# Nanobody substitutions against the flagellar protein FlgN

The target is the flagellar protein FlgN from Planococcaceae: MSEQGTTMLHYMSELLDVAQKKQQAIVNREVTELDLLNKQEITLLKQLSQFERQSLTEVSEDVGSELVRYQLALREQLKVNEELLRDALQFTQHMLSQLTEQNDSPGYQPRQAQVQSRPMAFDHKA

The starting nanobody, numbered sequentially along its chain, is: QVQLQESGGGLVQAGGSLRLSCAASGNILGILSSGWYRQAPGKEREFVAAIYVLGETDYADSVKGRFTISRDNAKNTVYLQMNSLKPEDTAVYYCASLLLAYWGQGTQVTVSS

A model of the two together, with the target as the first chain:
Amino acid sequence: MSEQGTTMLHYMSELLDVAQKKQQAIVNREVTELDLLNKQEITLLKQLSQFERQSLTEVSEDVGSELVRYQLALREQLKVNEELLRDALQFTQHMLSQLTEQNDSPGYQPRQAQVQSRPMAFDHKA
Amino acid sequence: QVQLQESGGGLVQAGGSLRLSCAASGNILGILSSGWYRQAPGKEREFVAAIYVLGETDYADSVKGRFTISRDNAKNTVYLQMNSLKPEDTAVYYCASLLLAYWGQGTQVTVSS
Repeated sequence: MSEQGTTMLHYMSELLDVAQKKQQAIVNREVTELDLLNKQEITLLKQLSQFERQSLTEVSEDVGSELVRYQLALREQLKVNEELLRDALQFTQHMLSQLTEQNDSPGYQPRQAQVQSRPMAFDHKA
Repeated sequence: QVQLQESGGGLVQAGGSLRLSCAASGNILGILSSGWYRQAPGKEREFVAAIYVLGETDYADSVKGRFTISRDNAKNTVYLQMNSLKPEDTAVYYCASLLLAYWGQGTQVTVSS
């Protein structure tokens, strides 16, 4: 197994671990932990990108199959995490609209009721 | 299991344009880097362009300014826009992913003078 293949498997494994921990942080509403995990994820992605740019060599079919497994698992985990965040946002927006409706004042915008959380770093269009 | 499928090749006159597409089964293109390589008859396969996990790109010197690699993660597709084509660009173009572990079947690009 090439050293390059082993390093790539390590990065994919770390990304999957972080993504799994992010699911728990979202479910448990641990905002500080989620922020830390987002920073760790960005750091890992930068390291992976830099390594890929420096180390383009052909890997064996065995390493390739393992990379596919990790990539598919990571994609599914990220999809779950995105759905959980989308549901949480929709619930918050629904509750805000109900509070605005009950105030019976179309010109009033309750700025203090706006939840200001950092959006996920992911771009849906990329 | 993993399959990459190129399309968009063909015959074009010098100065023309083509856009190649690479579609992958299993949603593999959006996380790891992908690239385009080409091979003319009797020559070694050569690097053309790569797009990395964060969207950074690299190009072979021979195609800089004429070719553009891009990715659409929603469609799980990587593109190579080829402009100002020259006869020397004639080759079979291959899409590759996952540190060159997987390759497409190739699509022929022929540029006539």

All structures and outcomes here are computed, so every judgment of binding is a prediction rather than a measurement.

## I28T and L32W

In the starting binder, the first reference, Ile28 makes a backbone hydrogen bond to target Gln71, while Leu32 packs against target Met12 and Leu48. What happens when these CDR1 residues become threonine and tryptophan?

The variant is a poorer predicted binder and has no reliable pose. Tryptophan may be too bulky for the leucine's site, although the more polar threonine could also contribute.

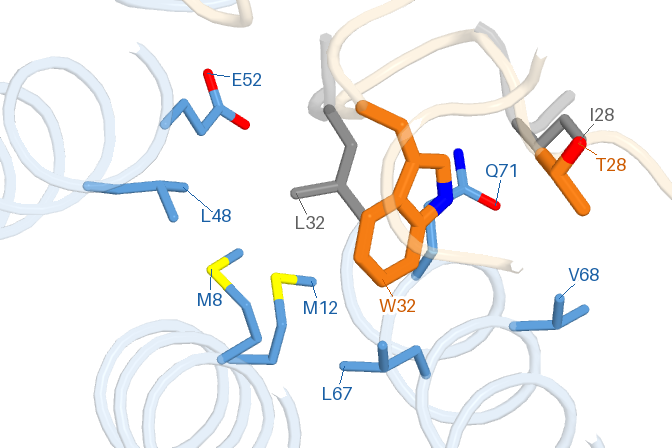
L32W and I28T near target Met12, Leu48 and Gln71, with old side chains gray, new ones orange and target residues blue. The close-ups each come from a single predicted structure, whose polar contacts are dashed; the discussion ignores those that don't recur across predictions.

## L32R and A101Q

Binder Leu32 rests on target Met12 and Leu48, and Ala101 in CDR3 only grazes target Val59 and Gly64. Can arginine and glutamine take their places?

A much poorer predicted binder results, with its placement uncertain. Burying arginine's charge among hydrophobic side chains is probably costly, and glutamine may crowd the alanine's position.

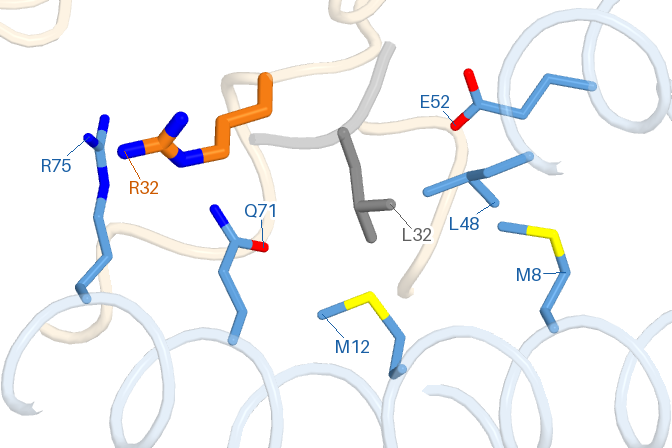
L32R laid onto the reference pose, near target Met12, Leu48 and Glu52.

## I28Q and L100S

Binder Ile28 bonds to target Gln71 through its backbone, and Leu100 in CDR3 lies against target Glu58. How do polar replacements fare?

This is a poorer predicted binder, and its contacts cannot be assigned confidently. Glutamine can keep a backbone bond, so any cost at 28 probably involves side-chain shape or polarity. Serine may be too short to cover target Glu58.

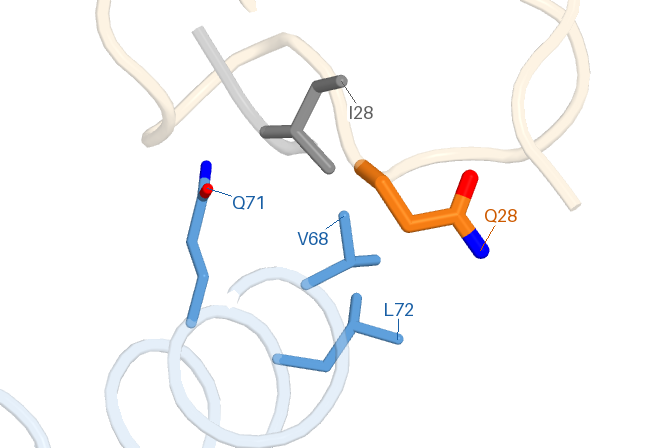
I28Q beside target Val68, Gln71 and Leu72.

## G30E and E56D

Binder Gly30 in CDR1 brushes target Gln71 and Arg75. Glu56 in CDR2 hydrogen-bonds to target Ser49 and forms a salt bridge with target Arg53. What follows from adding one acid and shortening another?

The pair gives a far poorer predicted binder with no dependable pose. Aspartate keeps the charge but may lack the reach, while replacing glycine could strain CDR1.

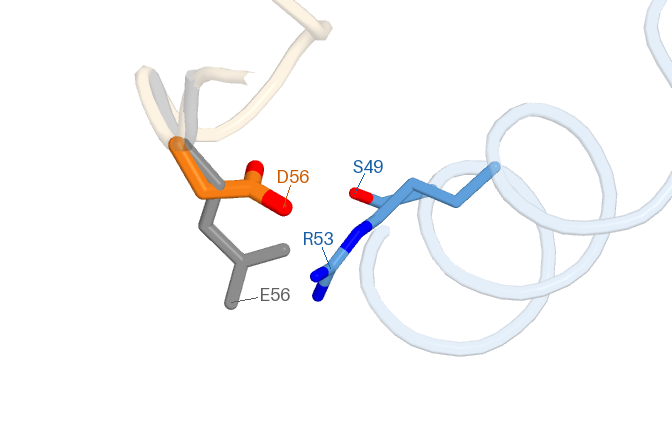
E56D laid onto the reference pose, with target Ser49 and Arg53.

## Y52L and L99Y

Binder Tyr52 in CDR2 packs on target Glu52 and Arg53. Leu99 in CDR3 contacts target Met8, Leu56 and Val59, with a backbone-to-backbone hydrogen bond to Val59. What if the two exchange residue types?

The exchange makes a much poorer predicted binder, whose pose is unresolved. Leucine lacks the flat ring that lay against the charged target side chains, and tyrosine at 99 may obstruct the backbone pairing.

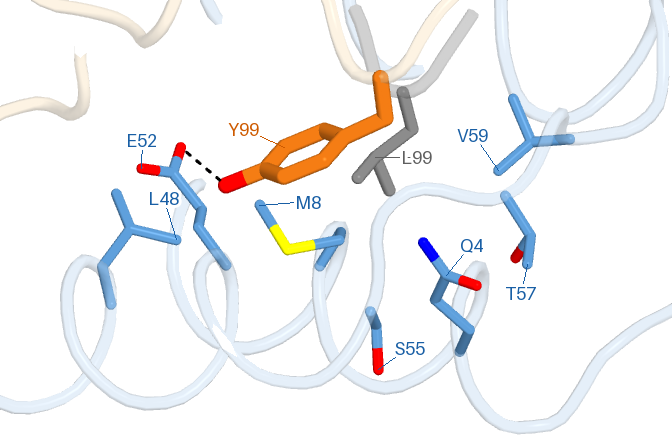
L99Y among target Met8, Leu48, Glu52 and Val59.

## D58W and L99I

Binder Asp58 in CDR2 forms a salt bridge with target Arg53, and Leu99 sits against target Met8, Leu56 and Val59. Do tryptophan and isoleucine suit these sites?

The variant is a markedly poorer predicted binder and cannot be placed confidently. Tryptophan forfeits the salt bridge. Isoleucine branches closer to the backbone than leucine, which might hinder the approach to target Val59.

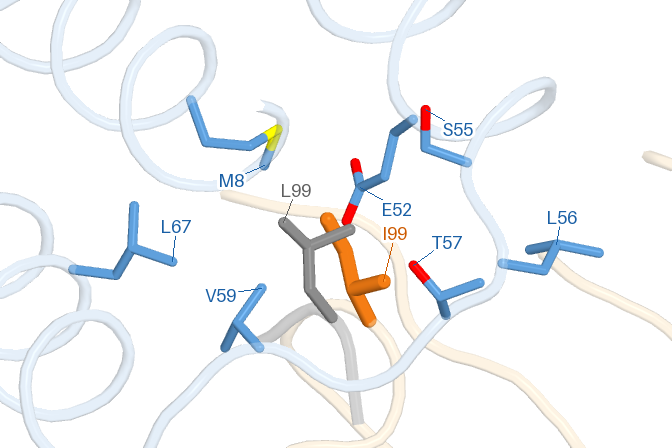
L99I near target Met8, Leu56, Val59 and Leu67.

## Y52E and L99T

Binder Tyr52 covers target Glu52 and Arg53, while Leu99 pairs its backbone with target Val59. What do an acid at 52 and a smaller, polar residue at 99 do?

They yield a far poorer predicted binder without a trustworthy pose. Glutamate could attract target Arg53, but it loses the ring and may be repelled by target Glu52. Threonine shares isoleucine's potentially awkward branching.

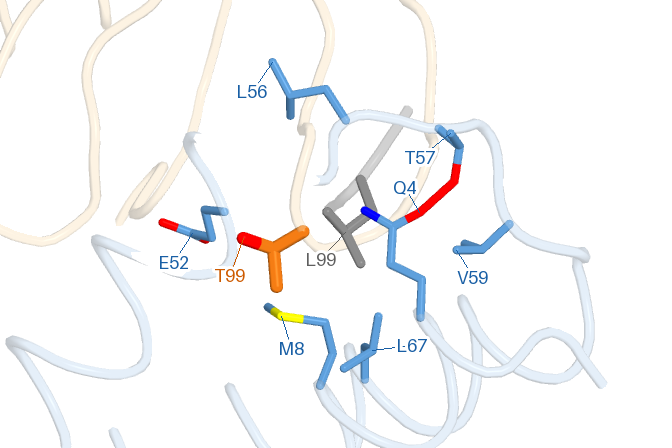
L99T laid onto the reference pose, near target Met8, Leu56 and Val59.

## N27S and E56L

Binder Asn27 in CDR1 hydrogen-bonds through its backbone to target Gln71 and Arg75, and Glu56 engages target Ser49 and Arg53. How do serine and leucine compare?

This variant is a poorer predicted binder, and its orientation is uncertain. Leucine can reproduce neither of glutamate's polar interactions, a plausible cause, though serine's effect cannot be separated out.

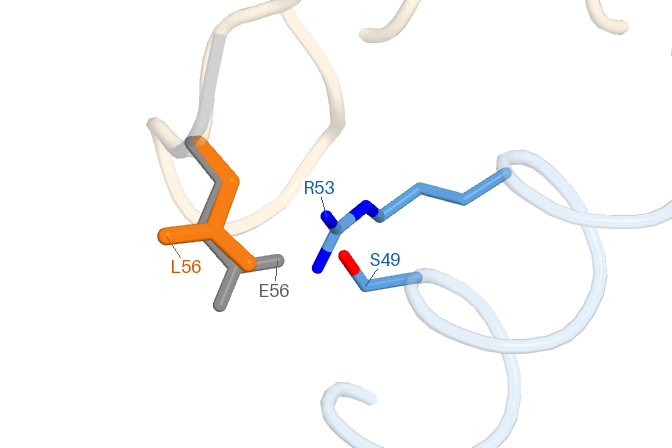
E56L laid onto the reference pose, beside target Ser49 and Arg53.

## S33L and Y52H

Binder Ser33 in CDR1 hydrogen-bonds to target Glu52 through both backbone and side chain, and binder Tyr52 packs against that same glutamate and target Arg53. Is there a place for leucine and histidine?

The result is a much poorer predicted binder with no convincing pose. Leucine may block the binder backbone's access to target Glu52, and histidine's smaller ring may cover less surface.

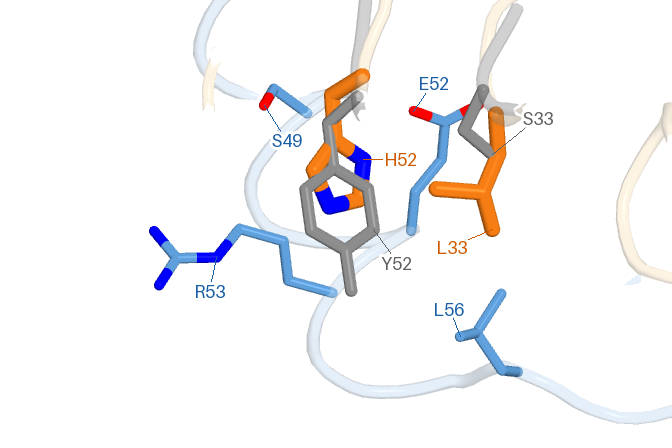
Y52H and S33L laid onto the reference pose, near target Ser49, Glu52 and Arg53.

## N27G and D58P

The backbone of binder Asn27 bonds to target Gln71 and Arg75, and binder Asp58 pairs with target Arg53. What comes of introducing glycine and proline?

A far poorer predicted binder emerges, with no settled placement. Proline removes the charge and may distort its strand, while glycine could loosen CDR1.

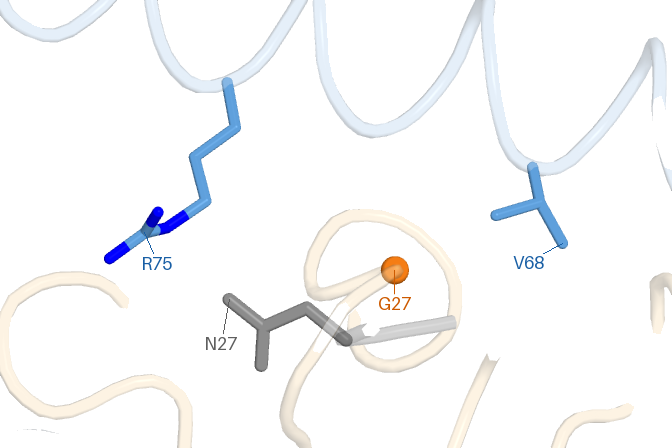
N27G with target Val68 and Arg75.

## S33G and L100Q

Binder Ser33 offers backbone and side-chain hydrogen bonds to target Glu52, and Leu100 packs on target Glu58. What changes with glycine and glutamine?

The variant is a better predicted binder and becomes the reference. Gly33 keeps the backbone bond, and Gln100 still lies against target Glu58. Binder Leu32 gains packing on target Leu67 and a backbone bond to target Gln71, while binder Val53 gains a backbone bond to target Glu52.

Glycine may let CDR1 settle closer, and glutamine offers a polar side chain with more reach than serine. Neither substitution can be credited alone.

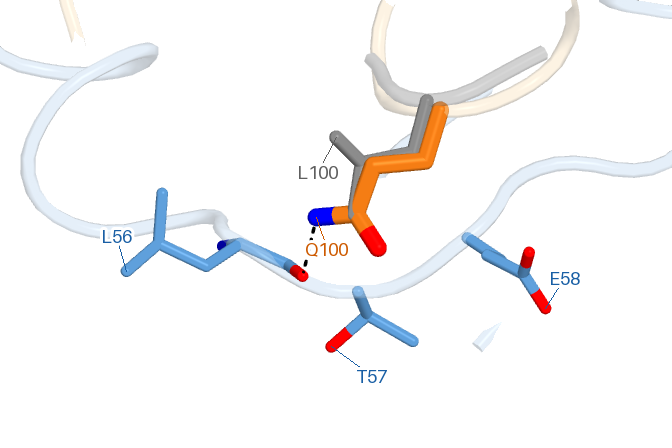
L100Q beside target Leu56, Thr57 and Glu58.

## S34T and L99G

In the new reference, binder Ser34 in CDR1 has no steady target contact. Leu99 packs on target Met8 and Val59 but now lacks its backbone bond. What is the effect of threonine at 34 and glycine at 99?

Together they make a better predicted binder, and both are carried forward. Gly99 restores the backbone pairing with target Val59, while Thr34 still makes no steady contact. Binder Ile28 shifts from target Val68 to Leu72, binder Leu32 adds target Glu52, and binder Leu98 adds target Leu67. Binder Val53 loses its backbone bond.

Backbone access may matter more than side-chain packing at 99, which would also fit the tyrosine, isoleucine and threonine variants. An indirect contribution from Thr34 remains possible.

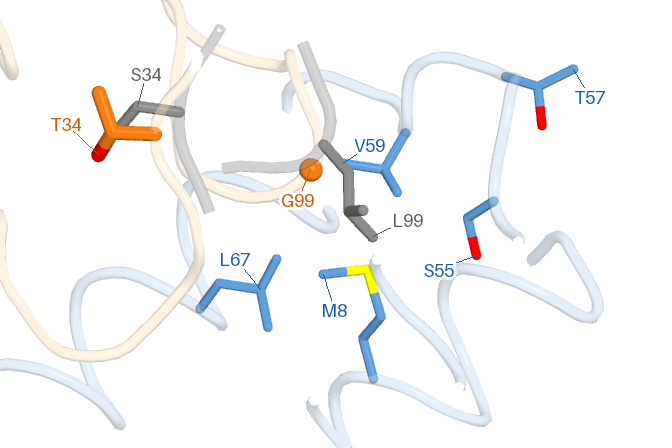
L99G and S34T with target Met8, Thr57, Val59 and Leu67.

## I31S and Y52I

Binder Ile31 in CDR1 nestles against target Met12, Gln71, Leu74 and Arg75, and Tyr52 lies on target Glu52 and Arg53. How does the design respond to serine and isoleucine?

It is a much poorer predicted binder and adopts a different pose. Ser31 has no lasting contact, and Ile52 lands on target Leu45 and Lys46. Losing both a hydrophobic anchor and the aromatic ring probably undermines the original orientation.

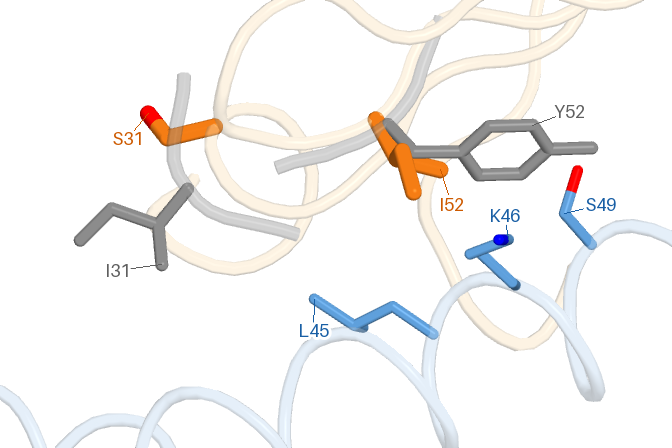
Y52I and I31S near target Leu45, Lys46 and Ser49, with the old binder laid onto the new pose.

## T57A and A101S

Binder Thr57 in CDR2 only skims target Arg53, and Ala101 lightly touches target Val59, Ser60 and Gly64. Do small changes at such marginal contacts matter?

They do: the variant is a far poorer predicted binder. Ala57 has no steady contact, and Ser101 hydrogen-bonds to the backbone of target Val59. Binder Gly99 loses its own bond to that valine, binder Leu98 leaves target Leu67, and binder Leu32 leaves target Glu52. Serine may compete with the backbone pairing, although T57A could share the blame.

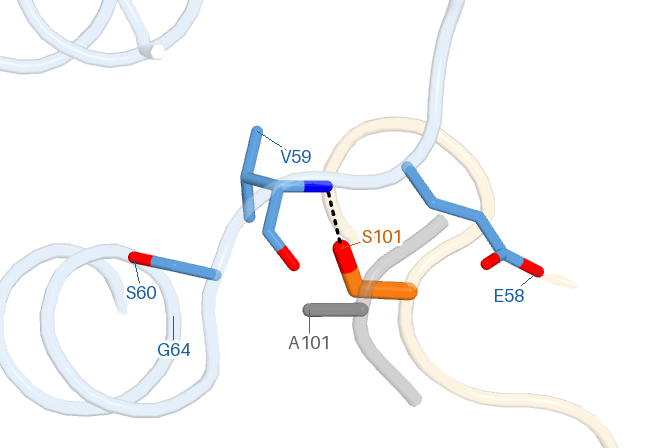
A101S beside target Glu58, Val59, Ser60 and Gly64.

## G26Y and L98A

Binder Gly26 in CDR1 makes only glancing contact with target Leu72, while Leu98 in CDR3 packs on target Leu67 and Val68. What happens when the first grows and the second shrinks?

This combination is a better predicted binder and takes over as the reference. Tyr26 packs on target Leu72, while Ala98 just brushes target Val59, Gly64, Leu67 and Val68. Binder Ile28 regains target Val68, and binder Leu32 adds packing on target Gln71. The ring probably extends the hydrophobic contact, and alanine may make room for CDR1, but their separate effects are unknown.

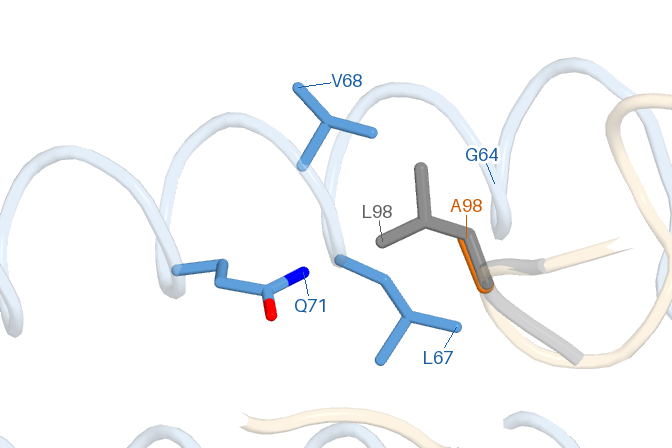
L98A near target Gly64, Leu67, Val68 and Gln71.

## I28L and V53Y

Binder Ile28 packs on target Val68 and Leu72 and bonds through its backbone to target Gln71. Val53 in CDR2 contacts target Leu45. Can leucine and tyrosine do the same jobs?

The variant is a much poorer predicted binder, even though both new residues keep those partners. Binder Leu54 loses target Lys46, while binder Tyr52 gains target Ser49 and binder Asp58 adds packing on target Arg53. These modest shifts do not explain so large a drop.

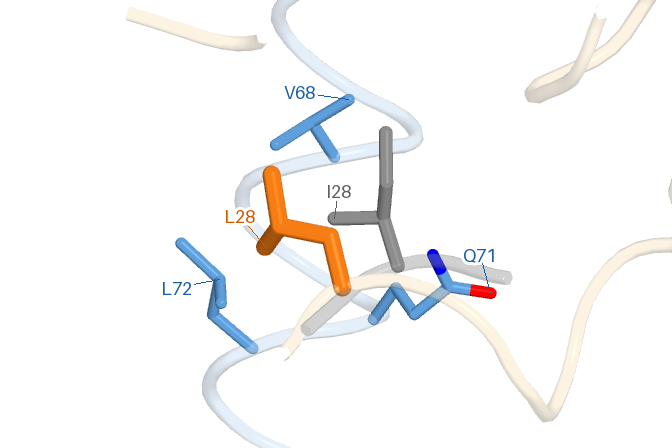
I28L against target Val68, Gln71 and Leu72.

## Y52S and Y102L

Binder Tyr52 rests on target Glu52 and Arg53. Tyr102 in CDR3 packs on target Gly64 and Val68 and hydrogen-bonds to the backbone of target Ser65. What if both rings are replaced?

That leaves a far poorer predicted binder with no credible pose. Serine offers little packing surface, and leucine lacks the hydroxyl and flat face that probably suit the target helix around Gly64.

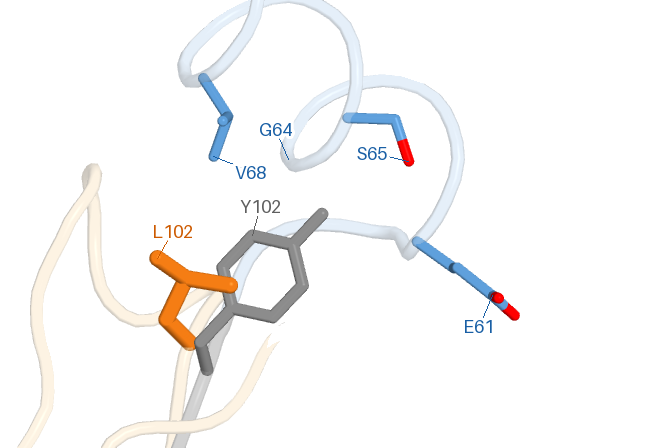
Y102L near target Glu61, Gly64, Ser65 and Val68.

## The resulting design

The best design combines G26Y, S33G, S34T, L98A, L99G and L100Q. It is a far better predicted binder than the starting nanobody, and its interface is modelled with confidence.

Its sequence is: QVQLQESGGGLVQAGGSLRLSCAASYNILGILGTGWYRQAPGKEREFVAAIYVLGETDYADSVKGRFTISRDNAKNTVYLQMNSLKPEDTAVYYCASAGQAYWGQGTQVTVSS

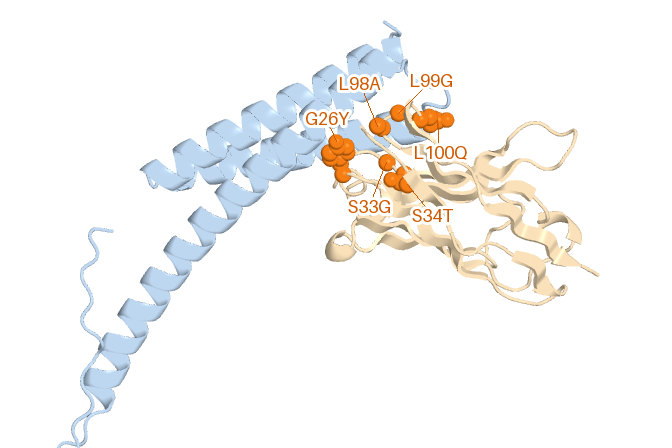
The whole final complex, with the target pale blue, the binder pale orange and side chains that differ from the start as orange spheres.

## What FlgN wants from a binder

Because every variant carries paired substitutions, preferences at single positions are inferences.

In CDR1, the predictions favor hydrophobic packing: binder Tyr26 on target Leu72, Ile28 on target Val68 and Leu72, Ile31 on target Met12 and Leu74, and Leu32 on target Met12, Leu48 and Leu67. The loop's backbone bonds to target Gln71, and binder Asn27 engages target Arg75. Glycine at 33 preserves a backbone bond to target Glu52.

In CDR2, they favor binder Tyr52 against target Glu52 and Arg53; every variant replacing it is a much poorer predicted binder. Binder Val53 and Leu54 cover target Leu45, Glu56 reaches target Ser49, and Asp58 supplies the salt bridge to target Arg53.

In CDR3, they favor alanine at 98 and 101, with Gly99 pairing with the backbone of target Val59. Binder Gln100 lies against target Glu58, and Tyr102 provides a ring and hydroxyl for target Gly64, Ser65 and Val68.

The predictions disfavor extra bulk or charge at binder position 32, a large residue at 33, branched or aromatic residues at 99, and removal of the tyrosines or acids above. They also argue against a new hydrogen bond that comes at the expense of the backbone pairing with target Val59.